# Nanobody substitutions against a hydrogenase maturation protease

The target was a hydrogenase maturation protease from the Parcubacteria group.

Target sequence: MDILVFGNTVYEPDSLPLKVLPDLRRQLPGNRFLTLDPNEEWDISGDLIVIDTVINLSEPTIFKSLNAFQTSPRCSTHDFDALAQLRLLDKLGRIGRVTVIGLPPQMSEAAASDFIATVLAEL

Starting nanobody, numbered sequentially along the chain: QVQLQESGGGLVQPGGSLRLSCAASGSGSRIYVMGWYRQAPGKQREQVATIPATGRIDYADSVKGRFTISRDNAKNTVYLQMNSLKPEDTAVYYCNAKSYRLYEPATSSWGQGTQVTVSS

Backbone model:
């Protein structure tokens, strides 16, 4: 299962998923963690996991679908182009179920890494 | 909701040792981090040690080399081995667990606390 890690290293609140990525790769070497540029062609298919920062969350939260993530009153649009790419791939029938691991931007790197690793072991 | 039961506190002389235990119970929630915090009279609660389900153990600088946190995943129990105890370690020690349920915000649960007193 491909795991898409969204974020922007320049904008600090949007950088948390990218900051924890090296630790996640070390802990979970059997998982395929991808950082994809929205302006490039994405070679992904099937069911996906997305890790993203959600600006209005107070606690980490798992969203069951792309629609649940996008319609949440607390969802961020910082990765708007990446979400638009996923919607397109979904309309084209190229991806299946999307599960989103949403992180509050103020969450510590250690806590975020722990949460993500535990969730990924259960999915 | 996760429920936590602490044990193992008591009175000990300086240089002595104690082992704290914290058993977690409850259905439907998955624990991703457990840890120990302490609160001395007139002070704020501070982190002592945390142990995630996977990944790195973290210790407060004041206890490094003296305290060891460990976890028994089969029993959902975390332990704090406290060696070379000092009077400044006197506090109420609280167990903490961070947990989640799918599609709900994660939560934090606390035990009732267990008193540790280090005195001659």
């Amino acid at each position: 299962m491909d795991i898409l890690v969204f974020g922007n290293t320049v904008y600090e609140p949007d950088s948390l998923p990218l900051k924890v990525l090296p630790d996640l790769r070390r802990q979970l070497p059997g998982n395929r963690f991808l950082t994809l540029d929205p302006n490039e062609e994405w070679d992904i298919s099937g069911d996906l996991i997305v890790i993203d920062t959600v600006i209005n969350l107070s606690e980490p939260t798992i969203f069951k679908s792309l629609n649940a993530f996008q319609t949440s009153p607390r969802c961020s649009t910082h990765d708007f182009d990446a979400l638009a790419q996923l919607r397109l791939l979904d309309k084209l029938g190229r991806i299946g179920r999307v599960t989103v691991i949403g992180l509050p931007p103020q969450m510590s790197e250690a806590a975020a890494s722990d949460f993500i690793a535990t969730v990924l072991a259960e999915l | 909701q996760v429920q936590l039961q602490e044990s193992g506190g008591g009175l000990v002389q300086p240089g002595g040792s104690l082992r704290l235990s914290c058993a977690a119970s409850g259905s439907g929630s998955r624990i991703y981090v457990m840890g120990w915090y302490r609160q001395a009279p007139g002070k704020q609660r501070e982190q002592v040690a945390t142990i995630p389900a996977t990944g790195r153990i973290d210790y407060a600088d004041s206890v490094k080399g003296r305290f060891t946190i460990s976890r028994d995943n089969a029993k959902n129990t975390v332990y704090l081995q406290m060696n070379s105890l000092k009077p400044e370690d006197t506090a109420v020690y609280y167990c903490n667990a961070k947990s989640y349920r799918l599609y709900e915000p994660a939560t934090s649960s606390w035990g009732q606390g267990t008193q540790v007193t280090v005195s001659s």

All structures and binding outcomes here were computed, and none was checked by experiment.

## 1. Y32Q/G55Q

Y32Q/G55Q was predicted to bind more weakly than the starting nanobody, which remained the parent sequence. In CDR1, Tyr32 had rested against Asp114, Phe115 and Thr118 of a target helix, while Gly55 in CDR2 only grazed target Gln27. The mutant could not be placed reliably. Losing the aromatic ring was a plausible cause, although neither substitution was tested alone.

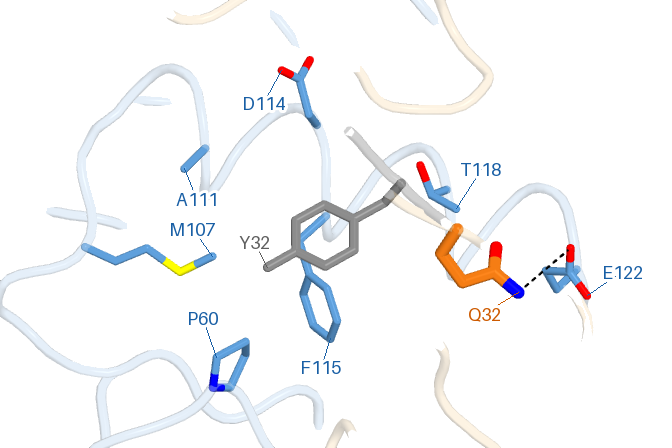
Y32Q near target Asp114, Phe115 and Thr118, with the old side chain gray, the new one orange and target residues blue. Only one of the repeated predictions is pictured each time, with dashes for its possible hydrogen bonds; the description keeps to bonds found in a majority of the models.

## 2. V33P/G55S

V33P/G55S scored below the parent sequence and was dropped. Binder Val33 and Gly55 had scarcely reached target Asp114 and Gln27, respectively, and the mutant's position was uncertain, so contacts explained little. Introducing proline or removing glycine restricts the backbone, which may have distorted the loops.

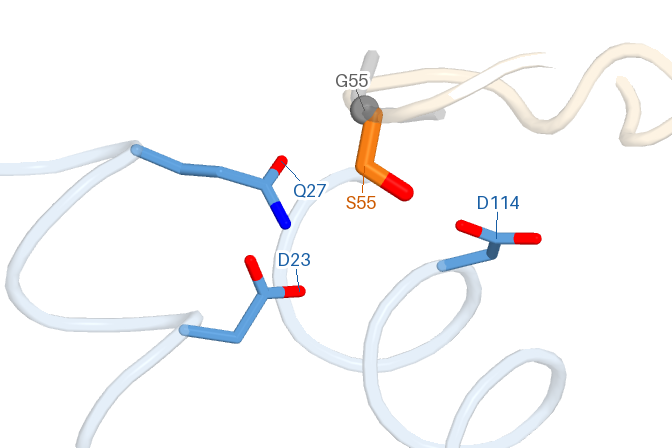
G55S laid onto the parent's pose, near target Asp23, Gln27 and Asp114.

## 3. Y103D

Y103D was predicted to bind more tightly and became the parent sequence. In CDR3, Tyr103 had lain against target Ile62, Phe63 and Lys64. Asp103 formed a backbone-to-backbone hydrogen bond with Ile62 and engaged Lys64 through packing, a salt bridge and a hydrogen bond to its backbone. The smaller, acidic residue apparently let the loop pair with the target strand. Binder Ala53 and Thr54 also gained contact with target Thr118 and Ala117, respectively.

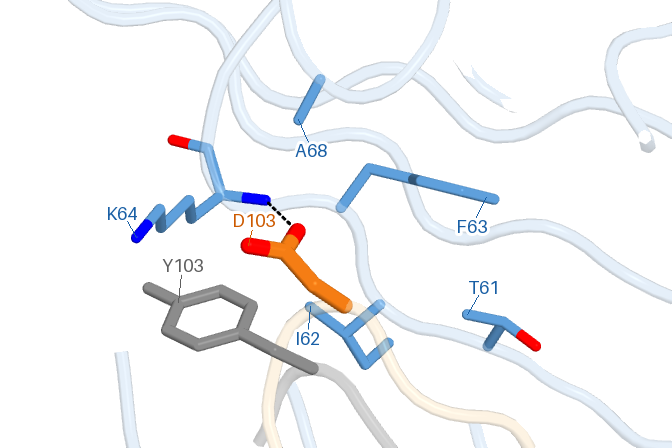
Y103D beside target Ile62, Phe63 and Lys64.

## 4. T54L/A106Y

T54L/A106Y was computed to be strongly unfavorable and was discarded. Binder Thr54 had touched target Ala117 and made a backbone hydrogen bond to Thr118. Binder Ala106 had sat against target Pro60, their backbones hydrogen-bonded. No dependable complex emerged, perhaps because one or both of these close-fitting sites lacked room for a larger side chain.

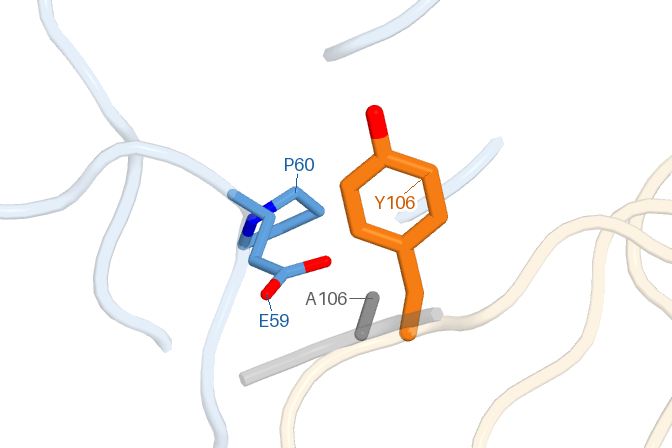
A106Y beside target Glu59 and Pro60.

## 5. Y100K/A106R

Y100K/A106R scored far below the parent sequence, which was retained. Binder Tyr100 had covered a hydrophobic target patch of Ile62, Phe115 and Val119, and the mutant found no convincing placement. Burying lysine's charge there would probably be costly, but arginine could also have disrupted the backbone bond between binder position 106 and target Pro60.

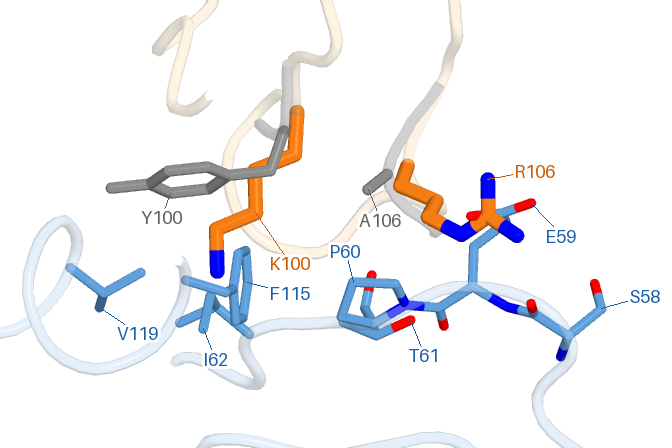
Y100K/A106R laid onto the parent's pose, with target Pro60, Ile62, Phe115 and Val119.

## 6. P52A/L102Y

P52A/L102Y was predicted to bind better and was carried forward. Binder Ala52 kept proline's contact with target Asp114, while Tyr102 touched target Ile62, where leucine had reached both Ile62 and Lys64. The new contacts arose elsewhere in CDR2: Thr54 hydrogen-bonded to target Asp114, and Arg56 settled against it in a salt bridge. Removing proline may have let that loop adjust, though neither substitution was isolated.

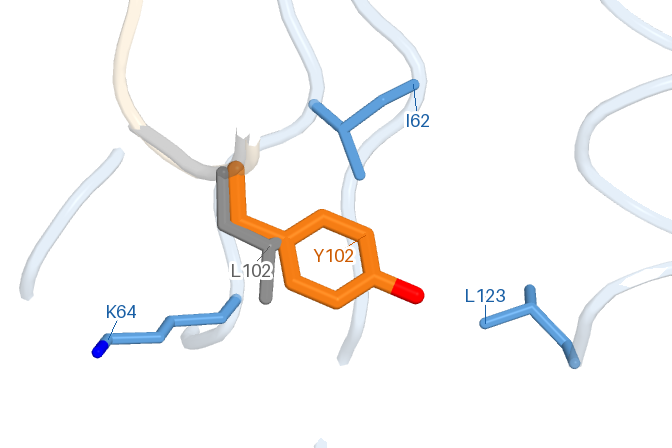
L102Y with target Ile62, Lys64 and Leu123.

## 7. Y32F/Y100K

Y32F/Y100K was predicted to bind much more weakly and was not kept. Binder Tyr32 had leaned on target Phe115 and Thr118, and Tyr100 on the hydrophobic patch. The mutant's binding geometry was unresolved. Because phenylalanine removed only a hydroxyl and both Y100K mutants fared badly, lysine was the likelier cause.

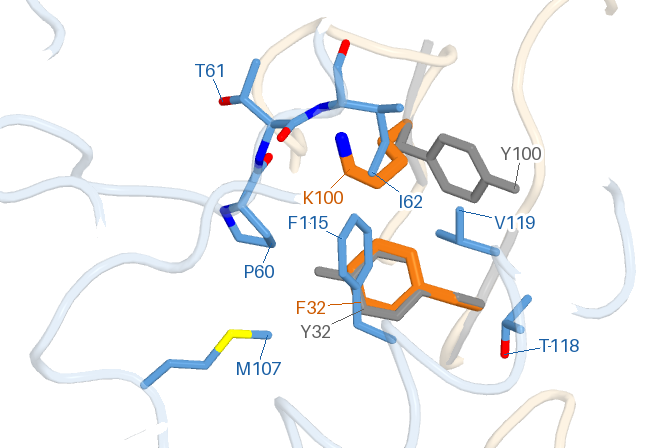
Y32F/Y100K laid onto the parent's pose, with target Ile62, Phe115, Thr118 and Val119.

## 8. R30S/E104A

R30S/E104A scored about level with the parent sequence, which stayed in place. Binder Arg30 had packed against target Glu122 in a salt bridge. Ser30 hydrogen-bonded to that glutamate instead, as did binder Tyr100, possibly compensating. Binder position 104 only brushed target Pro60, Thr61 and Ile62 with either side chain.

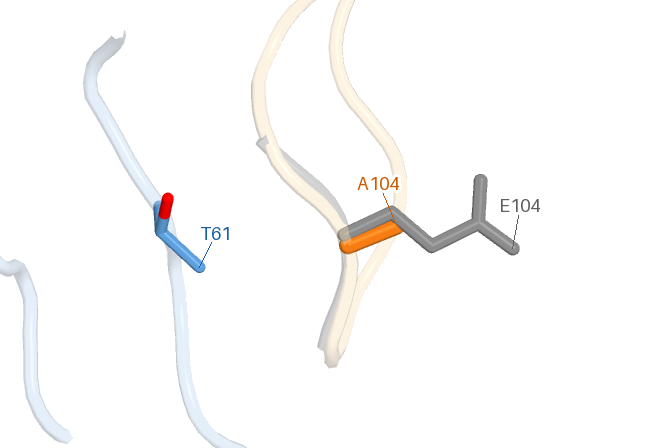
E104A near target Thr61.

## 9. E104K

E104K left predicted binding essentially unchanged and was not adopted. Like glutamate, binder Lys104 hardly met target Pro60, Thr61 and Ile62, consistent with a peripheral site tolerating charge reversal. The salt bridge from binder Asp103 to target Lys64 disappeared, suggesting that it was dispensable.

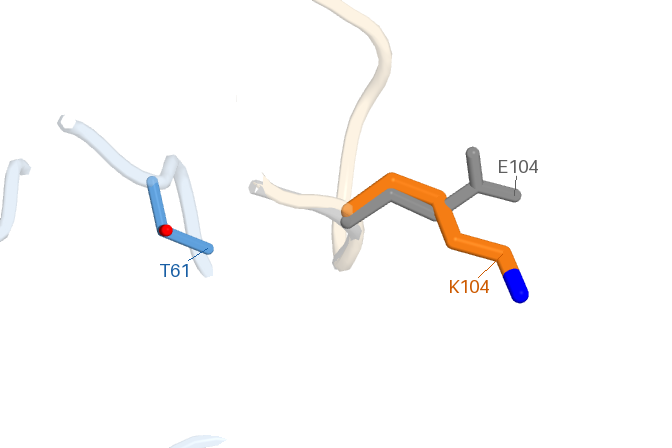
E104K near target Thr61.

## 10. D103E/E104V

D103E/E104V was computed to be favorable and became the parent sequence. Binder Glu103 preserved the hydrogen bonds to the backbones of target Ile62 and Lys64. It still lay against Lys64, without the salt bridge, and now also reached Phe63. Binder Val104 remained at the fringe, near target Pro60 and Thr61. Glutamate's extra methylene may have improved the fit along the strand, but valine could also have contributed.

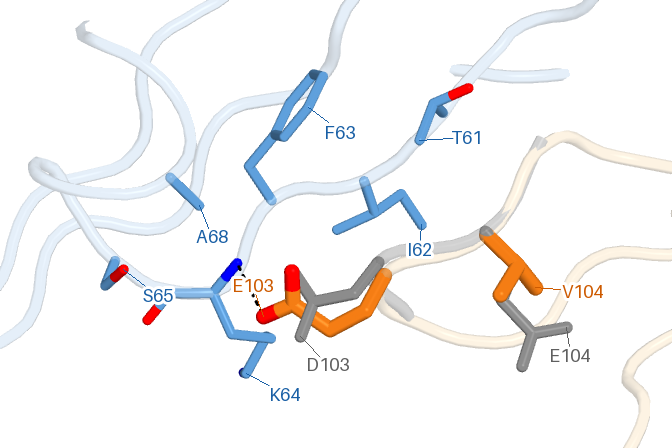
D103E/E104V along target Thr61, Ile62, Phe63 and Lys64.

## 11. V33R/A53G

V33R/A53G was computed to be roughly neutral, so the parent sequence stood. Binder Val33 had lacked any stable contact, whereas Arg33 touched target Ala111 and formed a salt bridge with Asp114. However, binder Gly53 largely gave up alanine's contact with target Thr118, and Asp114 lost its hydrogen bond from binder Thr54 and its packing with Arg56. Gains and losses seemed to cancel.

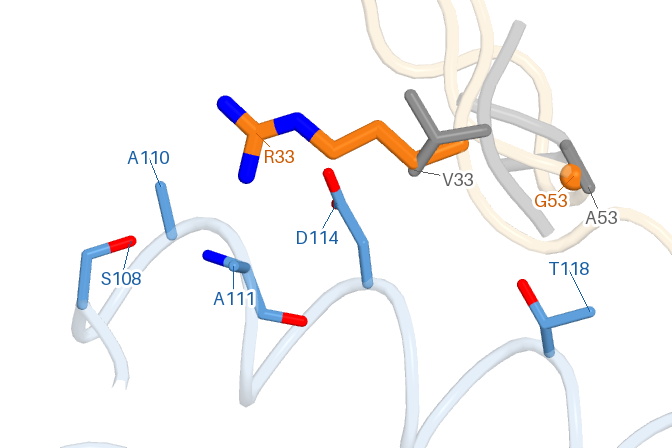
V33R/A53G with target Ala111, Asp114 and Thr118.

## 12. Y102I/V104E

Y102I/V104E was predicted to bind about as well as the parent sequence and was set aside. Binder Tyr102 by then contacted both target Ile62 and Lys64, and isoleucine did the same, so a ring appeared unnecessary. Restoring binder Glu104 left only glancing contact with target Pro60 and Thr61, as with valine.

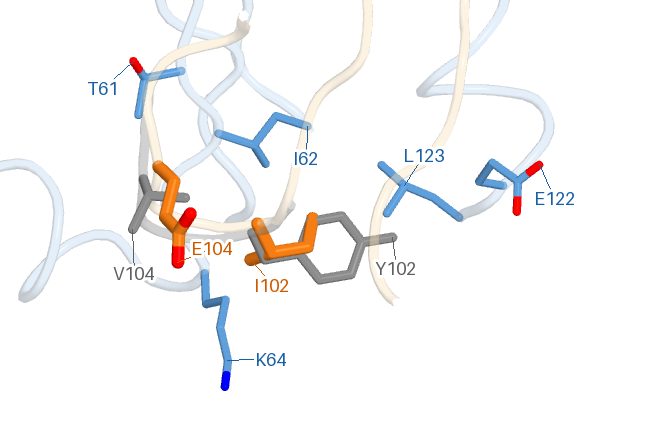
Y102I/V104E with target Thr61, Ile62 and Lys64.

## 13. G28I/V33R

G28I/V33R was predicted to bind worse and was dropped. Binder position 28 made no lasting contact before or after, while Arg33 again paired with target Asp114. Binder Arg56 gained a salt bridge with target Asp23 and contact with Ala110, and binder Tyr100 hydrogen-bonded to target Glu122. These gains did not explain the decline, which might have reflected lost glycine flexibility in CDR1.

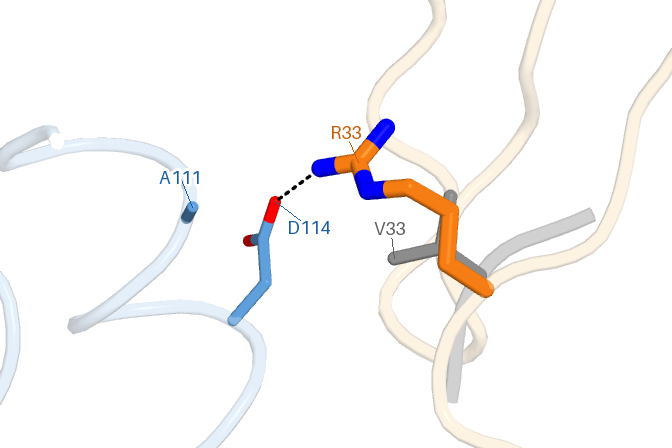
V33R beside target Ala111 and Asp114.

## 14. Y102F/E103L

Y102F/E103L scored far below the parent sequence and was rejected. Binder Phe102 kept its contacts with target Ile62 and Lys64 and added Leu123. Binder Leu103 retained the backbone bond to Ile62 and still touched Lys64, but lost the Phe63 contact and the hydrogen bond to the Lys64 backbone. Binder Ala53 also lost its packing against target Thr118. Removing the carboxylate at position 103 was the likelier cause, although Y102F was not tested separately.

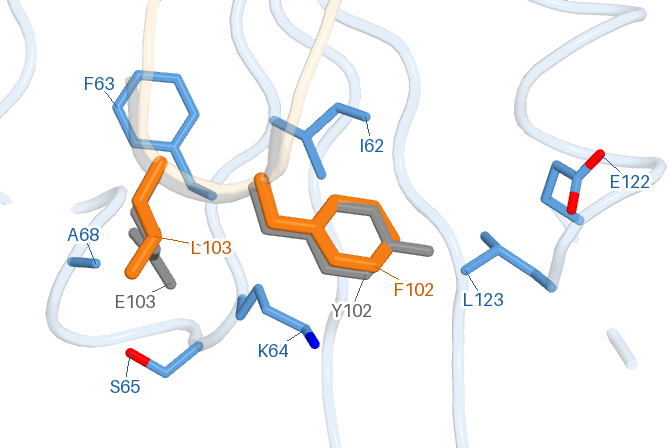
Y102F/E103L with target Ile62, Phe63, Lys64 and Leu123.

## 15. R30Y/Y100R

R30Y/Y100R was computed to be unfavorable, leaving the parent sequence unchanged. Binder Tyr30 rested on target Thr118, giving up arginine's salt bridge with Glu122. Binder Arg100 still covered target Ile62, Phe115 and Val119, and added hydrogen bonds to Thr118 and its own salt bridge with Glu122. Binder Ala53 lost its contact with Thr118. The added polar bonds may not have repaid these losses or the cost of a charge beside the hydrophobic patch.

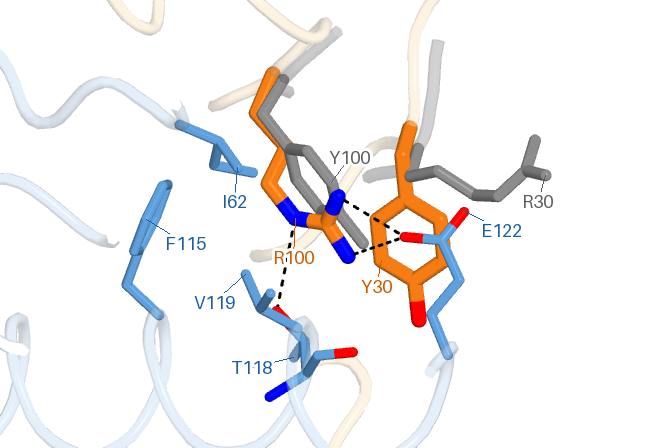
R30Y/Y100R with target Ile62, Phe115, Thr118, Val119 and Glu122.

## Resulting design and target preferences

The best design combined P52A/L102Y/Y103E/E104V, accumulated through mutants 3, 6 and 10. It was predicted to bind far more tightly than the starting nanobody, with a confidently modelled interface.

Final sequence: QVQLQESGGGLVQPGGSLRLSCAASGSGSRIYVMGWYRQAPGKQREQVATIAATGRIDYADSVKGRFTISRDNAKNTVYLQMNSLKPEDTAVYYCNAKSYRYEVPATSSWGQGTQVTVSS

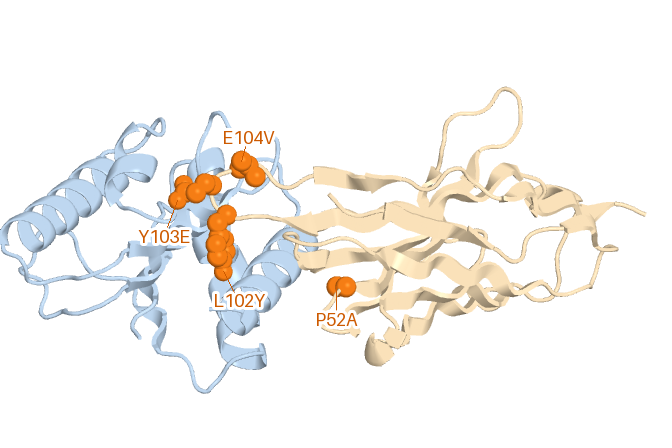
The final complex, with the target pale blue, the binder pale orange and side chains that differ from the start as orange spheres.

The predictions favored a binder that held both the target strand around Ile62 and the helix spanning Asp114 to Glu122. In CDR3, they favored tyrosine at 100 over the hydrophobic patch, an acidic residue at 103 bonding to the target backbone, and a small alanine at 106 against target Pro60. Binder position 102 accepted aromatic or aliphatic bulk, and 104 tolerated either charge or none.

Along the helix, the preferred arrangement placed binder Tyr32 on target Phe115 and Thr118, alanines at binder positions 52 and 53, and binder Thr54 and Arg56 around target Asp114. Arginine or serine at binder position 30 could partner target Glu122.

The predictions disfavored mutants with a positive charge at binder position 100, leucine at 103, bulk at 54 or 106, glutamine at 32, proline at 33, or replacements for Gly28 or Gly55. Each of these came paired with another substitution, so the individual cautions remained inferences.